# Designing an antibody Fv against an Oceanospirillales oligoketide cyclase/lipid transport protein

The target is an oligoketide cyclase/lipid transport protein from Oceanospirillales, or possibly one domain of it.

Target sequence: MAVVIDRSALVRYSPLQMYALVNDVTRYSEFLDGVASTRVFEQSESHMLAELVLSKLGVRVILVTRNTLVTGEVIKLQLEKGPFKNLIGEWHFRPLGDSGCKVSLHLVFEPENKLLGKAVGTVMSQVGGQLVSSFCQRADQIYG

Starting Fv, numbered sequentially along each chain: VH: QVQLQESGAEVMKPGASVKISCKATGYTFTSYPMEWMKQRPGGGLEYIGEIYPSKGRTYYNEKFKGKATFTADTSSNTAYMQLSSLTSEDSAVYYCARGSGALDYWGQGTTLTVSS VL: DIELTQSPATLSVTPGDSVSLSCRASQSVIINLHWYQQKSHEPPRLLIKYATTRMSGIPSRFSGSGSGTDFTLSINSVETEDFGMYFCGQTKPRPITFGGGTKLEIK

Predicted structure:
Amino acid sequence: MAVVIDRSALVRYSPLQMYALVNDVTRYSEFLDGVASTRVFEQSESHMLAELVLSKLGVRVILVTRNTLVTGEVIKLQLEKGPFKNLIGEWHFRPLGDSGCKVSLHLVFEPENKLLGKAVGTVMSQVGGQLVSSFCQRADQIYG
Amino acid sequence: QVQLQESGAEVMKPGASVKISCKATGYTFTSYPMEWMKQRPGGGLEYIGEIYPSKGRTYYNEKFKGKATFTADTSSNTAYMQLSSLTSEDSAVYYCARGSGALDYWGQGTTLTVSS
Amino acid sequence: DIELTQSPATLSVTPGDSVSLSCRASQSVIINLHWYQQKSHEPPRLLIKYATTRMSGIPSRFSGSGSGTDFTLSINSVETEDFGMYFCGQTKPRPITFGGGTKLEIK
């Protein structure tokens, strides 16, 4: 059964500022609860292959995504490897007025069946559900 | 007020080791990585690496692996860098700086002179 | 490693002149490019973080612009205390790297 996470927030930082924070995957473990480590295997202006190790409630999830990037506008996430039947995500950074941004995340995933699938799904839901608010807090710390 | 106080200047012989300290005050030491830099006379800045004091996680620039070793003492809010097997190429000013996405506060610098 | 190329190497100006310092990255750092000032016998001081965000206490005559690979530090009406070295540094991928610097000196 697919899980859908939809979150958005309005911030006083530009789309490019918020894009830069979300695209800086190597810094995630500094401030994102439940992200134990990250690794970037490939990176260009339009693509990224990255690994996230999630650790929460005694459960460890290793996730690799292939990301399609449009600078300052969108980050699309596609599952490369992990304990999911599927995982697709999209970050959007929409201009608001002269200096603001609407940051949104649409994340859809389905854990692999049975044994560990419920625990994996819970970890992903908790981490995913807090991402937008965590990046907004980070933006206040970094740009504020 | 954030302050980073480094240990004093050192004059060392080749082959020796030195341990430079960086005492942090004015912020929560365990909340930020400590970054280390080298600057030779007339030269630019080189990044050595970092330590995240809360768990001791480190990153070393490949150029300095085997040369530099980072530790941190959270009870004294002090980061340390040990430089081993010193050569004249290690003569430089060494800085610690707090990482907050940028390098927002810097120590005063520790001058290391290695001569025979 | 990302190479940062600063130009010019030296700027000779009279107080009151306005100047621009350039930093070019070998690949995009998006906005993870920062500007530091270093005066003789002092540690570097962070002036501008994330391309455009001026640090508290830095005079408004300093401003930063750019994104991606091309970045500029502008000083509007240089004052005598502004002379010294200016470095750009990036913090997007590790290792952190710095430009070679621009020396701002009195003409």
């Amino acid at each position: 059964m697919a899980v859908v996470i939809d979150r958005s927030a309005l911030v006083r930082y530009s789309p490019l500022q918020m894009y830069a924070l979300v695209n800086d995957v190597t810094r995630y473990s500094e401030f994102l609860d439940g992200v134990a480590s990250t690794r970037v295997f490939e990176q260009s202006e339009s693509h990224m292959l990255a690994e996230l190790v999630l650790s929460k409630l005694g459960v460890r999830v290793i996730l690799v995504t292939r990301n399609t990037l449009v600078t300052g506008e969108v980050i699309k996430l596609q599952l490369e490897k992990g304990p999911f039947k599927n995982l697709i995500g999209e970050w959007h950074f929409r201009p608001l007025g002269d200096s603001g941004c609407k940051v949104s995340l649409h994340l859809v995933f389905e854990p692999e069946n049975k044994l560990l699938g419920k625990a994996v799904g819970t970890v992903m839901s908790q981490v995913g559900g807090q991402l937008v608010s965590s990046f907004c807090q980070r933006a206040d710390q970094i740009y504020g | 007020q954030v302050q980073l106080q480094e240990s004093g200047a050192e004059v060392m012989k080749p082959g020796a080791s030195v341990k430079i300290s960086c005492k942090a005050t004015g912020y929560t030491f365990t909340s930020y990585p400590m970054e280390w830099m080298k600057q030779r006379p007339g030269g630019g800045l080189e990044y050595i690496g970092e330590i995240y004091p809360s768990k001791g996680r480190t990153y070393y620039n490949e150029k300095f692996k085997g040369k530099a070793t980072f530790t941190a003492d959270t009870s004294s809010n002090t980061a340390y860098m040990q430089l081993s097997s010193l050569t004249s190429e290690d003569s430089a000013v060494y800085y610690c700086a707090r990482g907050s996405g940028a390098l927002d506060y810097w120590g005063q610098g520790t001058t290391l002179t290695v001569s025979s | 490693d990302i190479e940062l190329t600063q130009s010019p190497a030296t700027l000779s100006v009279t107080p009151g002149d306005s100047v621009s310092l350039s930093c070019r990255a070998s690949q995009s750092v998006i906005i993870n490019l920062h500007w530091y000032q270093q005066k003789s016998h002092e540690p570097p001081r962070l002036l501008i973080k994330y391309a455009t965000t001026r640090m508290s206490g830095i005079p408004s005559r300093f401003s930063g612009s750019g994104s991606g690979t091309d970045f500029t530090l502008s000083i509007n009406s240089v004052e005598t205390e502004d002379f010294g070295m200016y470095f750009c540094g990036q913090t997007k991928p590790r290792p952190i790297t710095f430009g070679g610097g621009t020396k701002l000196e009195i003409k």

Every structure here, and every gain, loss or lack of change, is computed rather than measured.

## Design 1: light 30 and 49

The starting Fv is the first template, and its light chain takes two substitutions: I to V at position 30 and K to D at position 49. Light I30, in CDR-L1, packs against a helical patch formed by target L16, Y19, A20 and N23. Light K49, in the framework, hydrogen bonds to the backbone of target I142.

The design ranks far worse, and neither substitution is kept. It has no reliable docked structure to inspect. Valine offers the hydrophobic patch one carbon fewer, and aspartate cannot donate a hydrogen bond as lysine does, so either could be responsible.

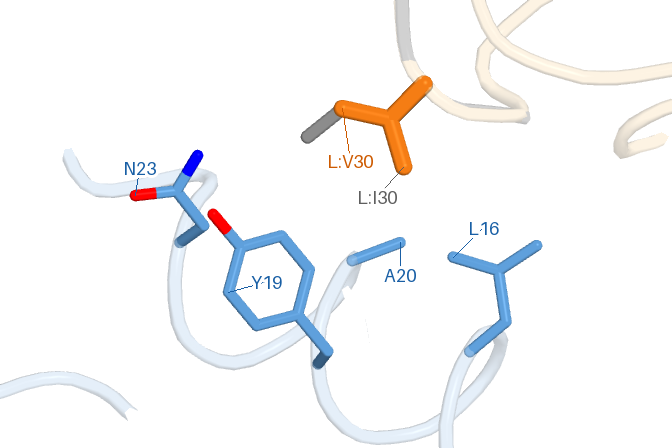
Light I to V at position 30, overlaid on the template's pose, with the old side chain in gray, the new one in orange and target L16, Y19, A20 and N23 in blue. In every panel, a dashed line is a polar contact in that particular model; the discussion ignores those that don't recur across predictions.

## Design 2: heavy 29 and light 30

Here the substitutions are F to S at heavy position 29 and I to G at light position 30. Heavy F29, in CDR-H1, makes no lasting contact with the target, while light I30 rests on the patch around target Y19.

Predicted affinity decreases sharply, so the template stays. The Fv cannot be placed with confidence. Glycine removes the whole packing side chain, and since a phenylalanine at heavy 29 usually supports its loop from within, serine may do separate harm.

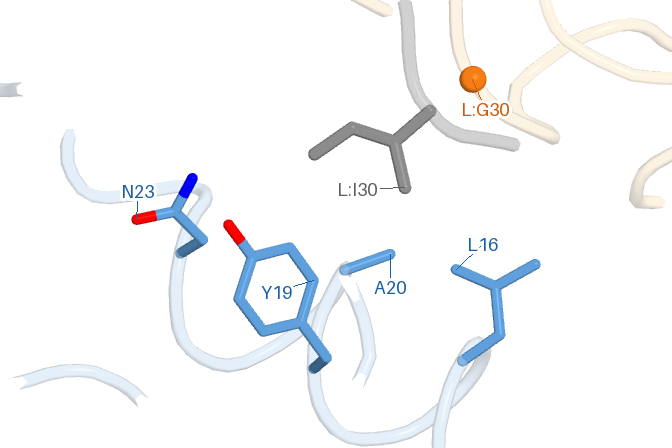
Light I to G at position 30, beside target L16, Y19, A20 and N23.

## Design 3: light 30 and 94

The light chain changes from I to L at position 30 and from R to E at position 94. Light I30 covers the helical patch. Light R94, in CDR-L3, forms a salt bridge with target E30 but also lies near the like charge of target R27.

The calculation strongly disfavors the pair, and it is dropped. Light L30 retains only target Y19, and light E94 has no stable partner. A new salt bridge between light K92 and target D24 does not compensate. Leucine matches isoleucine in size but branches farther from the backbone, so shape may matter here, although the lost bridge to target E30 could also contribute.

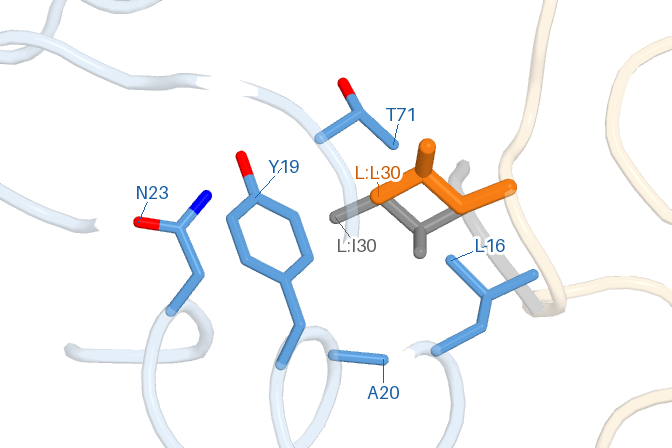
Light I to L at position 30, with target L16, Y19, A20, N23 and T71.

## Design 4: light 28 and 50

This design makes S to D at light position 28 and Y to N at light position 50. Light S28 sits against target E45, in a loop. The ring of light Y50, in CDR-L2, lies on target I142 and Y143 in the C-terminal helix.

These substitutions are predicted to impair binding severely, leaving the template as it is. No dependable pose emerges. Aspartate would put a negative charge beside a glutamate, and asparagine would give up a broad hydrophobic surface, so both are plausible causes.

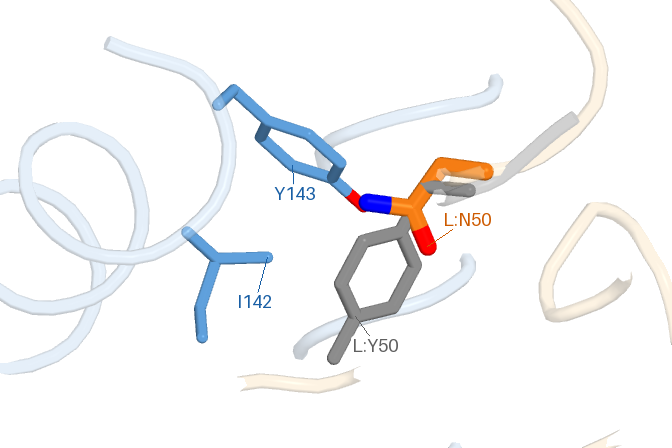
Light Y to N at position 50, next to target I142 and Y143.

## Design 5: heavy 57 and light 30

The substitutions are R to S at heavy position 57 and I to Y at light position 30. Heavy R57, in CDR-H2, only grazes target S29, whereas light I30 contacts target L16, Y19, A20 and N23.

This Fv ranks much worse than the template and is set aside. Its placement is too uncertain to show contacts. Tyrosine may fit poorly where the compact isoleucine sits, though an effect of losing the arginine cannot be excluded.

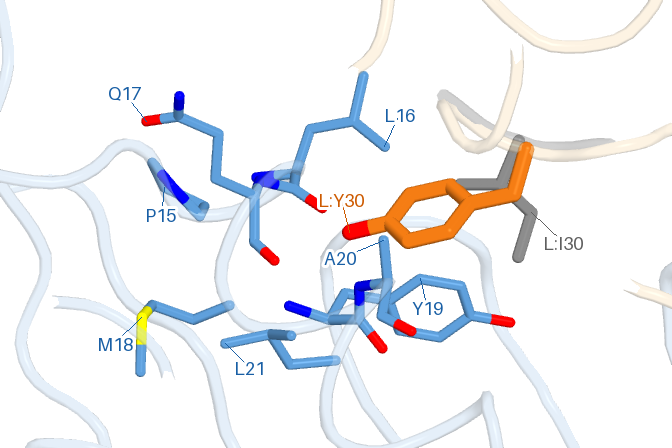
Light I to Y at position 30, overlaid on the template's pose, against target residues P15 through L21.

## Design 6: light 91 and 93

CDR-L3 takes T to S at light position 91 and P to Y at light position 93. Light T91 hydrogen bonds through its backbone to target R27, and light P93 has no consistent contact.

Predicted affinity increases greatly, and this design becomes the template. Light Y93 now packs against target Q43, on a strand. Light S91 only brushes target R27, and light I30 loses its contact with target A20. The tyrosine probably adds useful surface, and removing proline may let the loop settle differently, but the serine's share of the gain is unknown.

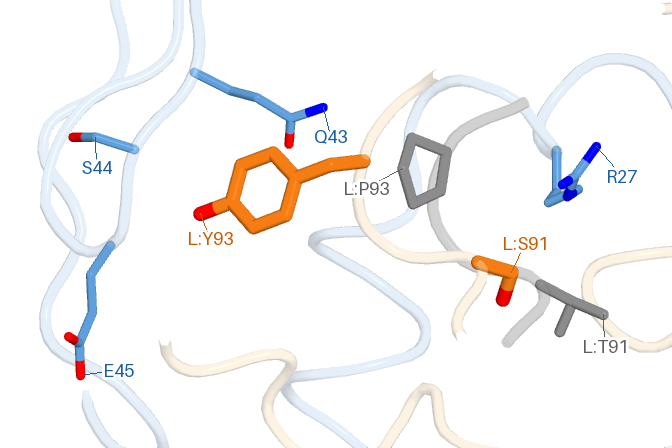
Light P to Y at position 93 and T to S at position 91, with target R27, Q43, S44 and E45.

## Design 7: heavy 101 and light 30

The new template receives G to L at heavy position 101 and I to M at light position 30. Heavy G101, in CDR-H3, is in marginal contact with target R27. Light I30 now rests on target L16 and Y19.

The result ranks far worse and is not carried forward. There is no trustworthy model of the complex. Methionine is hydrophobic but flexible and unbranched, so it may not reproduce isoleucine's fit. Leucine could also be awkward beside the charged target R27.

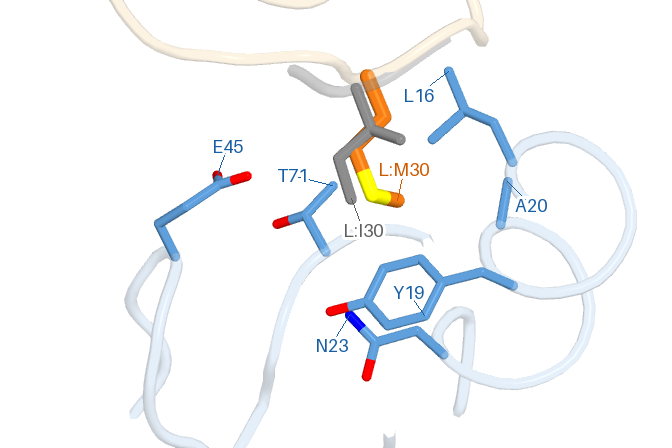
Light I to M at position 30, near target L16, Y19, A20 and N23.

## Design 8: light 30 and 31

Two neighbors in CDR-L1 change: I to L at light position 30 and I to Y at light position 31. Light I30 packs on target L16 and Y19. Light I31 spans two helices, touching target L16, Q17 and A20 on one and Y143 on the other.

The pair is heavily disfavored by the calculation, and both isoleucines stay. The Fv finds no convincing position on the target. A tyrosine may crowd the space between the helices, but leucine at light 30 also accompanied a large loss in design 3, so the ring cannot be singled out.

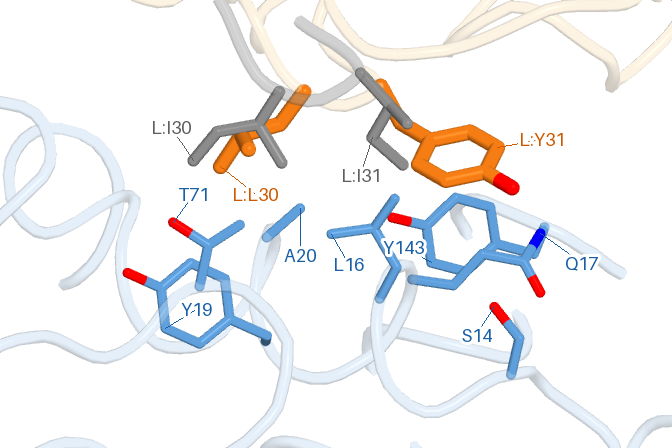
Light I to Y at position 31 and I to L at position 30, with target L16, Q17, Y19, A20 and Y143.

## Design 9: heavy 52 and light 94

This design combines Y to L at heavy position 52 with R to Q at light position 94. Heavy Y52, in CDR-H2, skims target T26 and R27. In the current template, light R94 makes only a faint contact with target T26.

The combination is predicted to improve binding and becomes the template. Heavy L52 packs against target E30, while light Q94 stays lightly on target T26. Heavy K55 gains a hydrogen bond to the backbone of target S29, and heavy E50 forms a salt bridge with target R27, though it also approaches the like charge of target E30.

The smaller leucine may let CDR-H2 sit closer, and a neutral glutamine may suit a surface that carries both charges. The two effects cannot be separated.

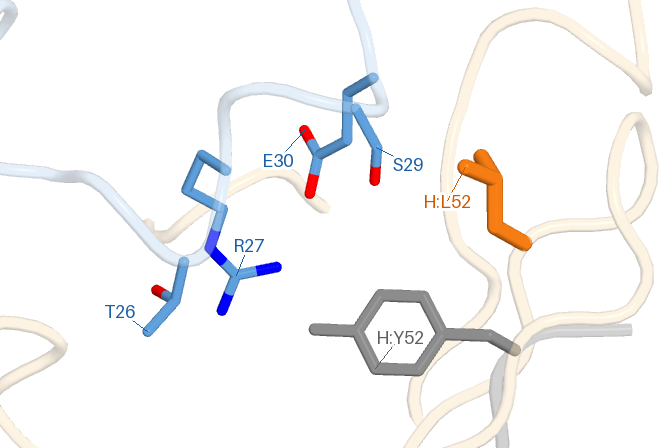
Heavy Y to L at position 52, with target T26, R27, S29 and E30.

## Design 10: light 53 and 92

The light chain takes T to I at position 53 and K to S at position 92. Light T53, in CDR-L2, makes glancing contact with target Q17, I142 and Y143. Light K92 hydrogen bonds to target Q43.

This design ranks better, so both substitutions enter the template. Light I53 packs on target Y143, light S92 bonds to target Q43 through its backbone, and light I30 regains target A20. Isoleucine keeps threonine's branching while offering the aromatic ring more nonpolar surface, which may help. The serine could contribute too, since a link to target Q43 survives without a long, flexible lysine.

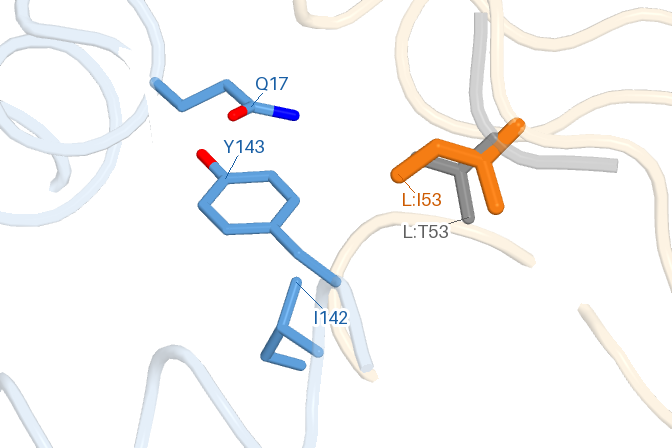
Light T to I at position 53, beside target Q17, I142 and Y143.

## Design 11: heavy 32 and light 30

The substitutions are Y to L at heavy position 32 and I to W at light position 30. Heavy Y32, in CDR-H1, hydrogen bonds to target Q141. Light I30 packs on target L16, Y19 and A20.

Predicted affinity decreases steeply, and the template is retained. Heavy L32, with no hydroxyl, has no lasting contact. Light W30 touches target Y19, A20 and N23 but not L16. Light S28 also leaves target E45, and light S92 loses its bond to target Q43. The bulky indole may displace the neighboring loops, on top of any cost from the missing tyrosine.

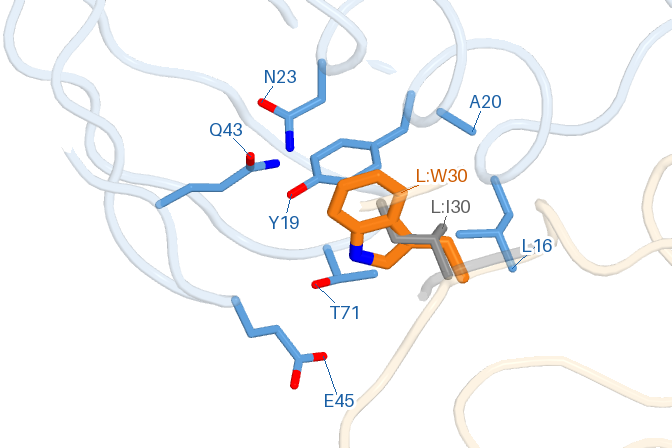
Light I to W at position 30, with target L16, Y19, A20, N23, Q43 and E45.

## Design 12: heavy 100 and light 96

Each CDR3 changes: S to N at heavy position 100 and I to P at light position 96. Heavy S100 hydrogen bonds to target R138, and light I96 just reaches target R27.

The ranking is about the same, so neither is adopted. Heavy N100 bonds to target Q141 instead, light P96 has no steady partner, and light I30 slips off target A20. Trading one hydrogen bond for another on the same helix may explain the tie.

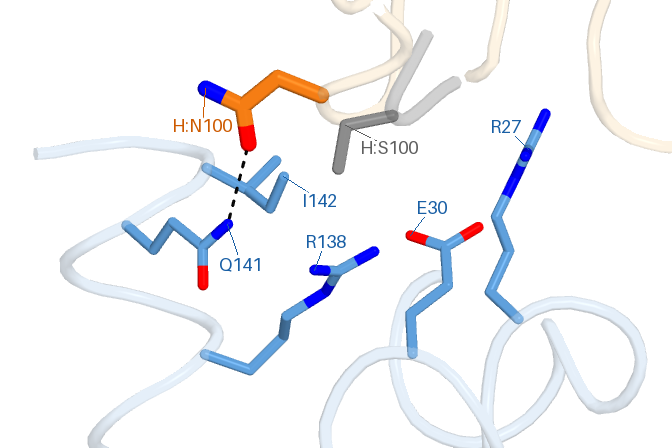
Heavy S to N at position 100, near target R138, Q141 and I142.

## Design 13: heavy 52 and 101

The heavy chain takes L to N at position 52 and G to N at position 101. Heavy L52 lies against target E30, while heavy G101 hardly meets target R27.

Predicted affinity is essentially unchanged, and the template stands. Heavy N101 hydrogen bonds to target D24 and R27, and both it and heavy S100 pack on that arginine. Heavy N52, however, nearly loses target E30. The bonds from heavy K55 to the backbone of target S29 and V35 disappear, as does one from heavy R57 to target S29. Gains in CDR-H3 seem to offset losses in CDR-H2.

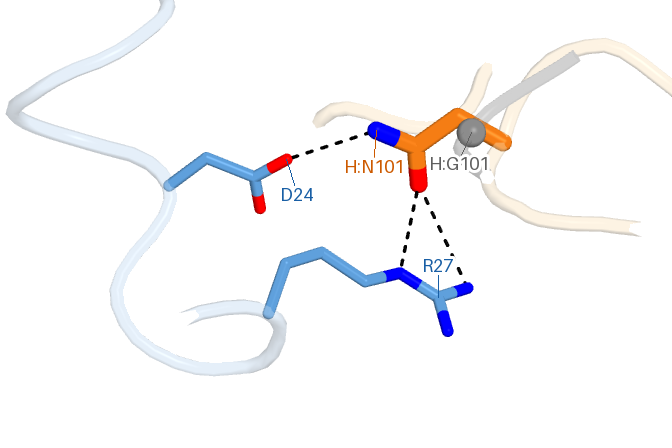
Heavy G to N at position 101, with target D24 and R27.

## Design 14: heavy 101 and light 49

Here the substitutions are G to S at heavy position 101 and K to R at light position 49. Heavy G101 grazes target R27, and light K49 bonds to the backbone of target I142.

The calculation rates this design about level with the template, which is kept. Light R49 preserves the bond and adds one to the backbone of target G144. Heavy S101 brushes target D24 and R27, heavy S100 packs on target R27, and heavy R57 loses its bond to target S29. Arginine appears able to fill lysine's role as a donor, with no net gain for the pair.

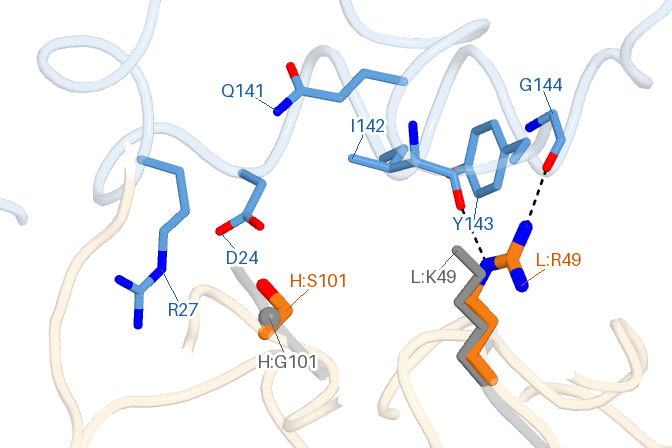
Light K to R at position 49 and heavy G to S at position 101, with target D24, R27, I142 and G144.

## The best design

Design 10 ranks best overall, far ahead of the starting Fv, and its interface is modelled with confidence. It carries heavy L52 and light I53, S91, S92, Y93 and Q94.

Its sequence: VH: QVQLQESGAEVMKPGASVKISCKATGYTFTSYPMEWMKQRPGGGLEYIGEILPSKGRTYYNEKFKGKATFTADTSSNTAYMQLSSLTSEDSAVYYCARGSGALDYWGQGTTLTVSS VL: DIELTQSPATLSVTPGDSVSLSCRASQSVIINLHWYQQKSHEPPRLLIKYATIRMSGIPSRFSGSGSGTDFTLSINSVETEDFGMYFCGQSSYQPITFGGGTKLEIK

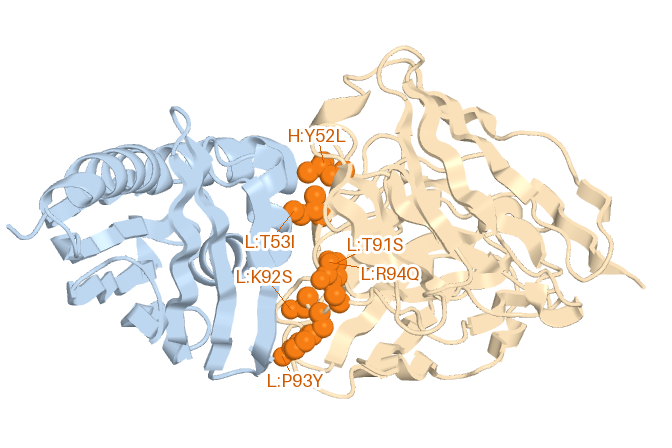
The whole final complex, with the target in pale blue, the Fv in pale orange and side chains that differ from the start as orange spheres.

## What this target wants

The predictions favor hydrophobic light-chain side chains on the target's helices: isoleucines at light 30 and 31 around target L16, Y19 and A20, with light Y50 and I53 at the end of the C-terminal helix. Every design that replaces light I30, whether with a smaller, similar or larger residue, ranks far worse. Each also carries a second substitution, so the case for isoleucine rests on that repeated pattern.

In CDR-L3, the favored combination has serines at light 91 and 92, a tyrosine at 93 against target Q43, and a neutral glutamine at 94. The heavy chain covers a more polar surface, with its L52 on target E30, its K55 and R57 bonding around target S29, and its Y32 and S100 bonding to target Q141 and R138. Small polar residues appear tolerated at heavy 100 and 101, as does either lysine or arginine at light 49.

The predictions argue against reshaping light 30 and, more tentatively, against acidic residues at light 28, 49 or 94, a bulky ring at light 31, or giving up the tyrosines at light 50 and heavy 32.